Recognition of a Metallo-β-Lactamase Domain by a Helical Minibinder

A surface built mostly from loops poses a mixed chemical problem. At this site on a metallo-β-lactamase domain-containing protein, aromatic rings lie among arginines, aspartates, glutamines and exposed peptide groups. A binder must cover the nonpolar parts while providing partners for the polar groups it takes out of water. All structures and outcomes described here come from computation, and none from a binding measurement.

Target sequence: MRVESTADRQFGTNSYLVEDEDTRDAVIIDANLEPELIIDLVRKRGARVRAIVLTHTDVDHVAGLPGLLRELGPLPVAVHDAEREVLTESKPLRRQFPVQLPPIDTVDSLGREATFRAGSLQFEVLHTPGHSPGGVSLKIGNHIFTGDALFAGSIGRSDFHNSDAEALLEGIRSRLLPLPDETIVHSGHGPDTTIGRERKTNPFLT

Starting binder, 79 residues: DVLKRYFLKFDLIDVYSDFDDGYINEDEAREILKEIAKKYNISAKELKKIFKELYKGFDSESYDILVDILDELEEEEEQ

Structure prediction before any mutation:
């Protein structure tokens, strides 16, 4: 399995290309403001993108959806039910920012089942709300994609009207910190880390 | 620091959104912008530059008012 990331210049939001190297089946996780970066990567690798999966729907994680869908064709887009309306009704999760996100007719649900499958890729879906009501972390092998729940040396903000600081800490402690030390954390912003490192050194968790 | 810039930019988007929605007035927006500059240890000039880049090409009365506030804060720092 191969994991590659791109980050946009505006917010440093990570978009991930997760590829099964045997089948070339791939998933894009989050859609940052510069979708051309991950489109170029898809094309260079000959990846067979089967879905776009969103950890949550803050503007910097969904802004690239129109570009991805235009260039890669119609694709399933999956998000937790608590945040579906951001996509189906073009209702911003919060914040006003100059990004146009047209309604997406069909959005698949994350978190109703324990797993999400796209071609040969299968993720365990962990509900890690608190930064947003529908925040999820996606686990495959020894990799966890945490969106804006857990960062290298930090955690997500939880001071918005639809945030919950206690839920965020509980989700991290009950669902992420029990994972093996070697579990690679791919967050929404910043560098990779491991569960073991964050358990020992993250100032918000220690 | 990527995370610090991320948090600062969203603090600015929050000020814009709260002001444009009428949840805060100009005096409240001014005080919050001063608090943001202090929180991230940056000048009003730097804060204005970042705010203008975030909303580049955005045409709104709220944008113009917030830029005017940032101009005033920059002038106060230069005195």

The binder initially lays its first helix across the site, with Phe10 against target Phe11, Asp60 and Arg95, and with Asp11 and Asp14 facing the target's arginines. Leu54 and Tyr55 of its third helix, and Phe58 in the following loop, cover the region around target Phe97 and Pro98. Substitutions always refer to the binder. Each mutant is made from and compared with the reference, the best design up to that point.

1. With Y6L and S17T together, the modelled interface improves. Binder Tyr6 hydrogen-bonds to target Asp148 and rests on His189; leucine gives up that bond, keeps His189 and adds contact with target Phe11. Further along the first helix, Thr17 preserves serine's hydrogen bond to the target Gln96 backbone but loses contact with Arg95. Nonpolar packing at position 6 may outweigh the lost polar bond, although the substitutions are not tested separately. This mutant becomes the reference.

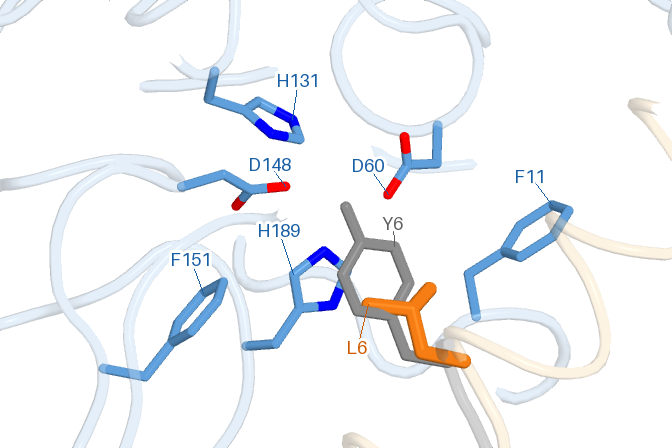
Y6L near target Phe11, Asp148 and His189, with the old side chain gray, the new one orange and target residues blue. Each close-up shows one of several predicted models, with close polar atoms joined by dashes; the text counts only contacts that most of the models share.

2. D21E leaves the modelled interface essentially unchanged. Either carboxylate at this first-helix position hydrogen-bonds to target Gln96, which suggests that the interaction can accommodate an extra methylene group without profiting from it. The reference keeps Asp21.

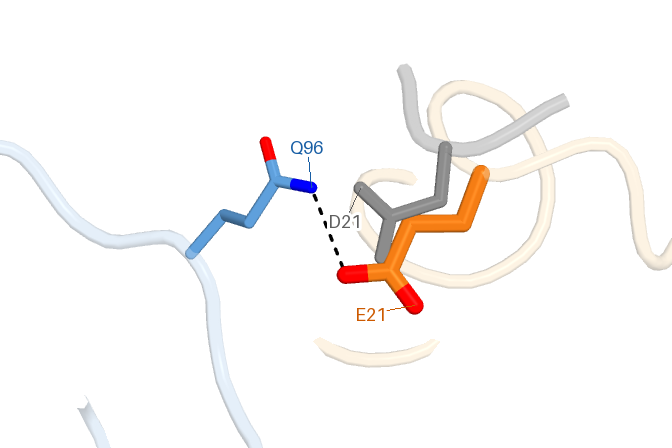
D21E beside target Gln96.

3. L6F is expected to reduce affinity. Phenylalanine still lies against target His189 but loses the contact that leucine makes with target Phe11. The original tyrosine lacks that contact too, so a branched aliphatic group appears to fit between these target residues better than a flat ring. Leu6 stays.

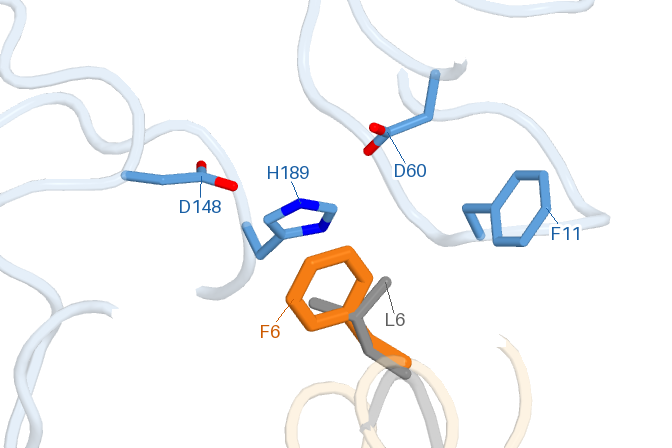
L6F with target Phe11, Asp60, Asp148 and His189.

4. When K9E is combined with F10L, the modelled interface deteriorates. Binder Lys9 hydrogen-bonds to both the side chain and the backbone of target Gln10, whereas glutamate keeps only the side-chain bond. Leu10 retains target Arg95 but no longer reaches Phe11 or Asp60. A new hydrogen bond, involving the backbone at binder Phe7 and target Arg157, evidently does not compensate. Either substitution could be responsible, and neither is kept.

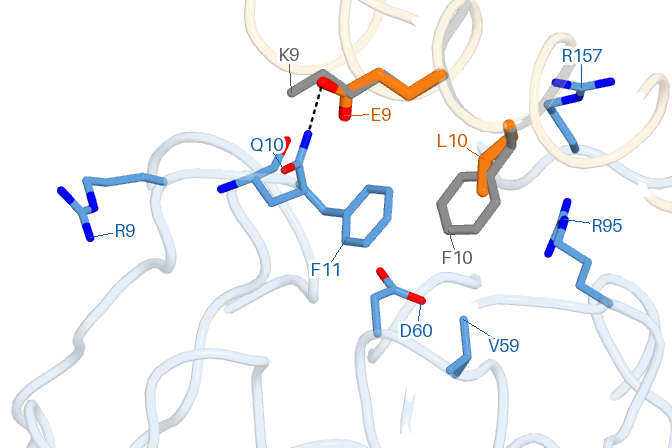
K9E and F10L near target Gln10, Phe11, Asp60 and Arg95.

5. Y16R is expected to have little effect on affinity. Binder Tyr16 leans on target Gln96, while arginine finds no lasting partner. Elsewhere, binder Asp20 loses its hold on Gln96, and the surroundings of target Arg157 change: its salt bridge to binder Asp14 disappears, the Phe7 backbone bond forms, and the like charge of binder Lys39 draws near. The contacts do not explain why so much rearrangement matters so little. Tyr16 remains.

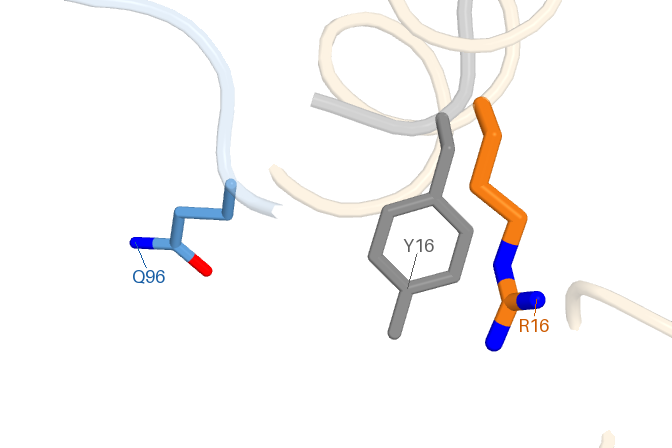
Y16R beside target Gln96.

6. On introducing D20A, the modelled interface improves. Binder Asp20 packs against and hydrogen-bonds to target Gln96, which alanine only grazes, while binder Thr17 gains contact with target Arg95. Alanine favors helical structure, and removing a carboxylate next to binder Asp21 may ease repulsion and the cost of shedding water. A hydrogen bond, it seems, need not be a net benefit. The reference now includes Ala20.

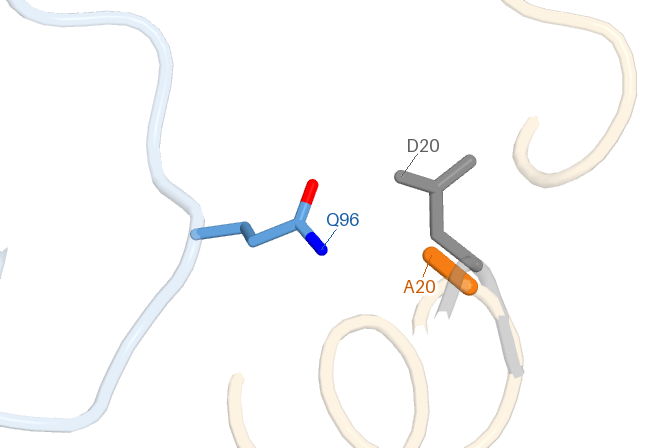
D20A beside target Gln96.

7. The pair D11S and D14L is expected to reduce affinity. In the reference, binder Asp11 forms a salt bridge with target Arg157, and Asp14 pairs with both Arg95 and Arg157. Serine offers Arg157 only a neutral hydrogen bond, and leucine lies against target Asp159 and Phe160 instead. The Phe7 backbone bond appears again, but the likely cost is leaving the arginines without these countercharges. Both aspartates are retained.

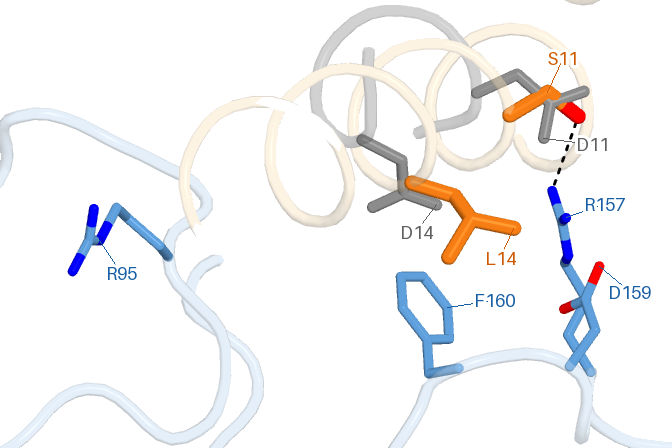
D11S and D14L among target Arg95, Arg157, Asp159 and Phe160.

8. With F7I and D11N, the modelled interface deteriorates sharply. Binder Phe7 normally packs against target Arg157, the residue with which Asp11 pairs. The mutant has no reliably predicted binding geometry, so its contacts cannot be described. Removing both an aromatic face and a negative charge plausibly deprives the arginine of its support, though their shares cannot be separated. The pair is discarded.

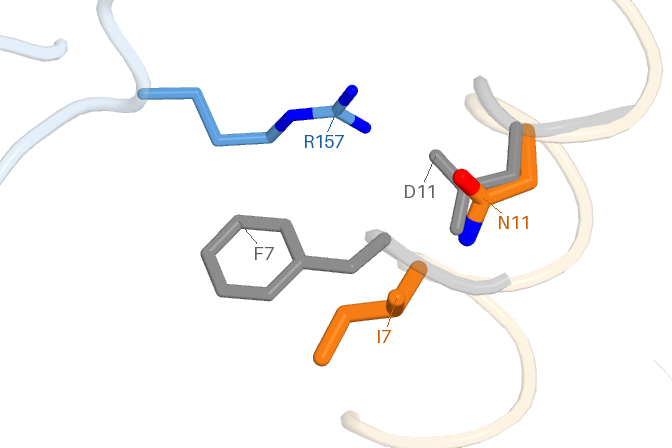
F7I and D11N near target Arg157, with the mutant superimposed on the reference pose.

9. F10M is expected to enhance affinity. Methionine keeps the ring's contacts with target Phe11, Asp60 and Arg95, dropping only one with Val59, so no new partner explains the gain. Its flexible, unbranched chain may adapt better to this partly polar site while preserving a reach that leucine lacks in mutant 4. Met10 enters the reference.

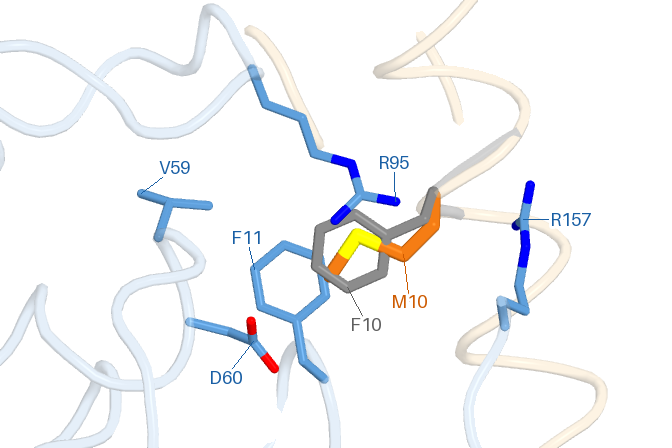
F10M among target Phe11, Val59, Asp60 and Arg95.

10. K9E, this time alone, is expected to reduce affinity greatly. Glutamate still touches target Phe11 and bonds to the Gln10 side chain, but the bond to the Gln10 backbone is again missing. A lysine ammonium group can donate to a carbonyl oxygen and a carboxylate cannot, which probably contributes. The penalty exceeds that of mutant 4, but the reference and the residue at position 10 both differ. Lys9 is kept.

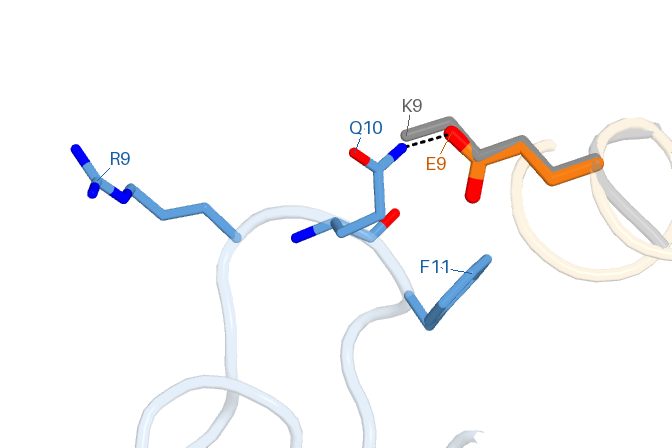
K9E beside target Arg9, Gln10 and Phe11.

11. Under F7K, the modelled interface deteriorates severely, and the binder can no longer be placed with confidence. The substitution removes the ring that lies against target Arg157 and introduces a charge likely to repel that residue. Since binder Asp11 is untouched, a change at position 7 is enough on its own to upset the predicted complex. Phe7 stays.

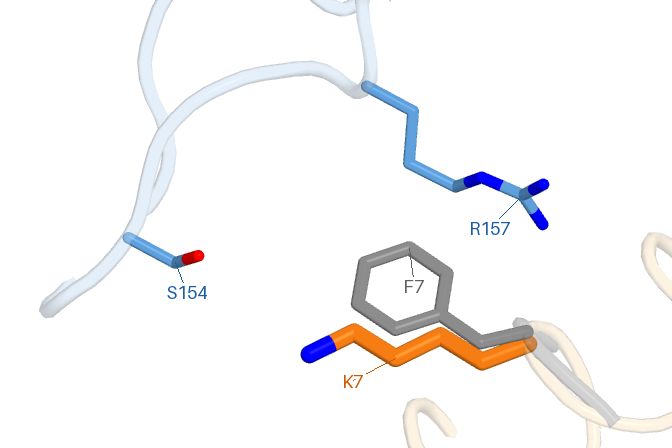
F7K near target Ser154 and Arg157, with the mutant overlaid on the reference pose.

12. K4A, D18F and L33F are made together, and the modelled interface improves. Binder position 4, in the first helix, and position 33, in the second, have no persistent target contact before or after. Asp18 has none either, but Phe18 reaches target Phe160. The binder's Phe7 backbone also bonds to target Arg157, while Asp11 comes close to the like-charged target Asp159. The new aromatic contact is an attractive explanation, but the other substitutions could act through the binder's fold. All three pass into the reference.

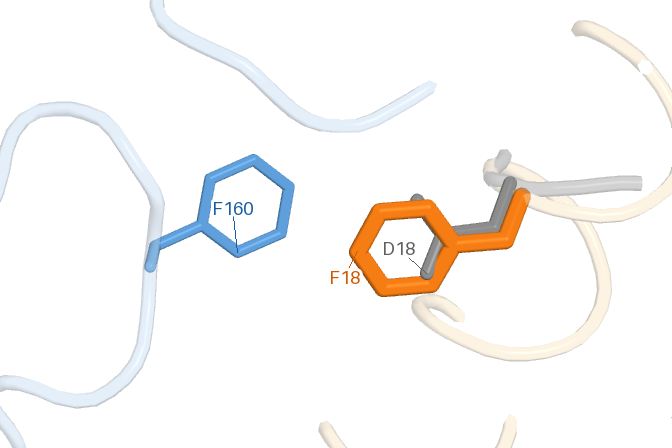
D18F beside target Phe160.

13. Combining D11L, I13V and L54W is expected to reduce affinity drastically, and no dependable arrangement of the complex emerges. Leucine cannot reproduce the salt bridge from binder Asp11 to target Arg157. In the reference, Ile13 touches target Phe11, Arg95 and Phe97, and Leu54 of the third helix meets target Gln10, Phe11 and Phe97. Valine may underfill this shared patch and tryptophan may crowd it, but no single cause can be assigned. The reference stands.

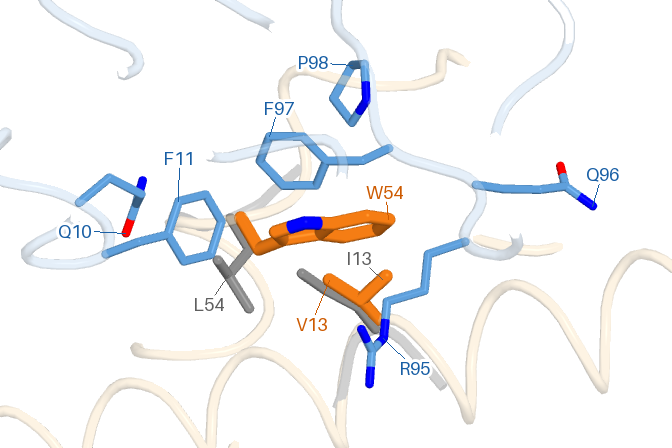
I13V and L54W near target Gln10, Phe11, Arg95 and Phe97, with the mutant superimposed on the reference pose.

14. With F7V, K9L and A20I, the modelled interface deteriorates markedly. Val7 still touches target Arg157 but lacks the backbone bond. Leu9 rests on target Gln10 and Phe11 without lysine's hydrogen bonds, and Ile20, like alanine, scarcely reaches target Gln96. Binder Asp14 and Phe18 also lose contact with target Phe160, and Asp11 moves away from target Asp159. The result agrees with the earlier losses at positions 7 and 9, without isolating either. None is carried forward.

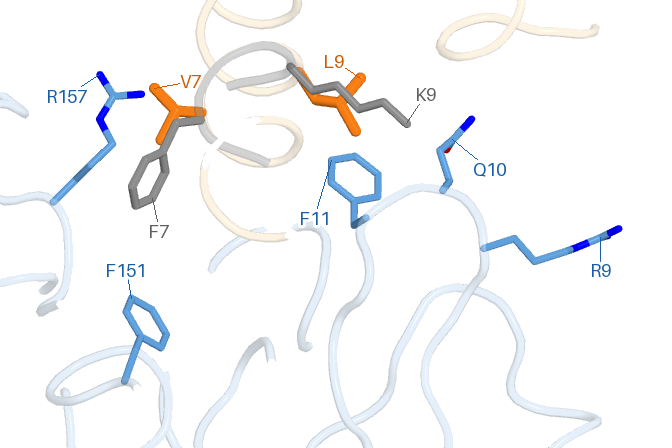
F7V and K9L near target Gln10, Phe11, Phe151 and Arg157.

15. A large reduction in affinity is expected from L6F with M10W. Phe6 leaves target His189 for the stretch from Arg9 to Gly12, and Trp10 adds target Val59 to methionine's partners. Meanwhile binder Leu3 loses target Phe151, and Phe7 loses its hold on target Arg157. The larger rings seem to displace the start of the helix, trading established contacts for less useful ones. Leu6 and Met10 remain.

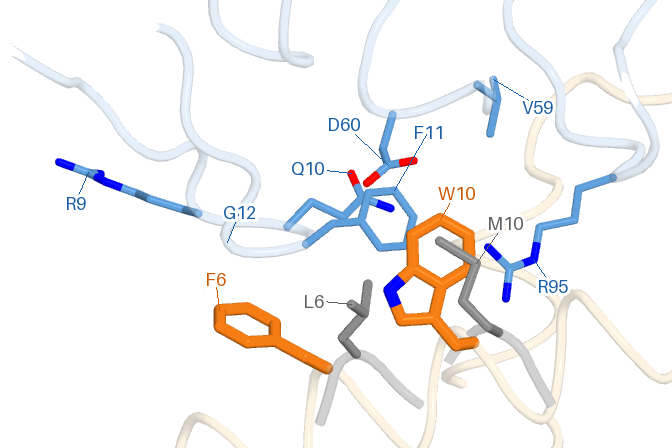
L6F and M10W near target Arg9 to Gly12, Val59, Asp60 and Arg95.

16. The modelled interface deteriorates with V2N. At the start of the first helix, binder Val2 packs against target Gly190, whereas asparagine makes no stable contact. A small nonpolar group can sit closely against the backbone that glycine leaves exposed, while an amide probably prefers water. Val2 is retained.

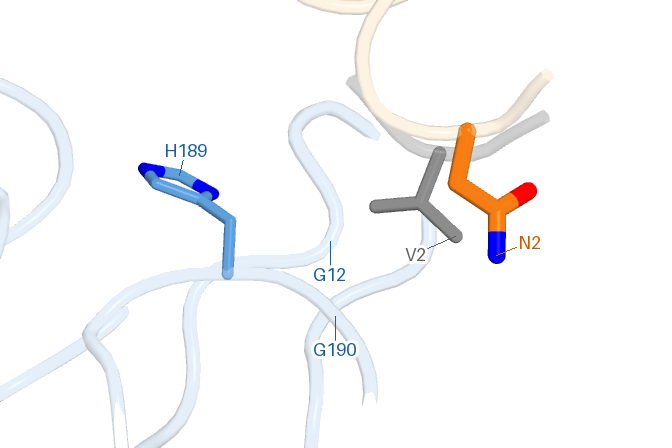
V2N near target Gly12, His189 and Gly190.

The best design overall is mutant 12, which carries K4A, Y6L, F10M, S17T, D18F, D20A and L33F. Its modelled interface is greatly improved over the starting one and is predicted with confidence.

Final sequence: DVLARLFLKMDLIDVYTFFADGYINEDEAREIFKEIAKKYNISAKELKKIFKELYKGFDSESYDILVDILDELEEEEEQ

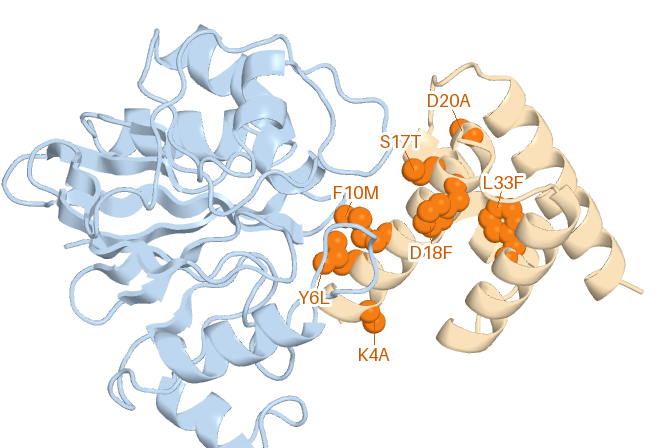
The final complex, with the target pale blue, the binder pale orange and side chains that differ from the start shown as orange spheres.

For this target, the predictions favor a first helix with closely fitted nonpolar groups: valine at position 2 against target Gly190, leucine at 6 between target Phe11 and His189, and methionine at 10 against target Phe11, Asp60 and Arg95. They also favor lysine at 9 to engage target Gln10, and phenylalanine at 7 against target Arg157. Aspartates at 11 and 14 to meet the target's arginines, and phenylalanine at 18 to reach target Phe160, are supported only by combined substitutions.

Binder Ile13, Leu54, Tyr55 and Phe58 complete the modelled packing around target Phe97 and Pro98, though none is varied alone. Near target Gln96, binder Thr17 and Tyr55 bond to the backbone, position 21 accepts either acid, position 16 tolerates arginine, and position 20 does better with alanine than aspartate. The predictions argue against aromatic bulk at 6 and 10, a carboxylate at 9, a positive charge or loss of the ring at 7, a polar amide at 2, and removing the acids that face the target's arginines.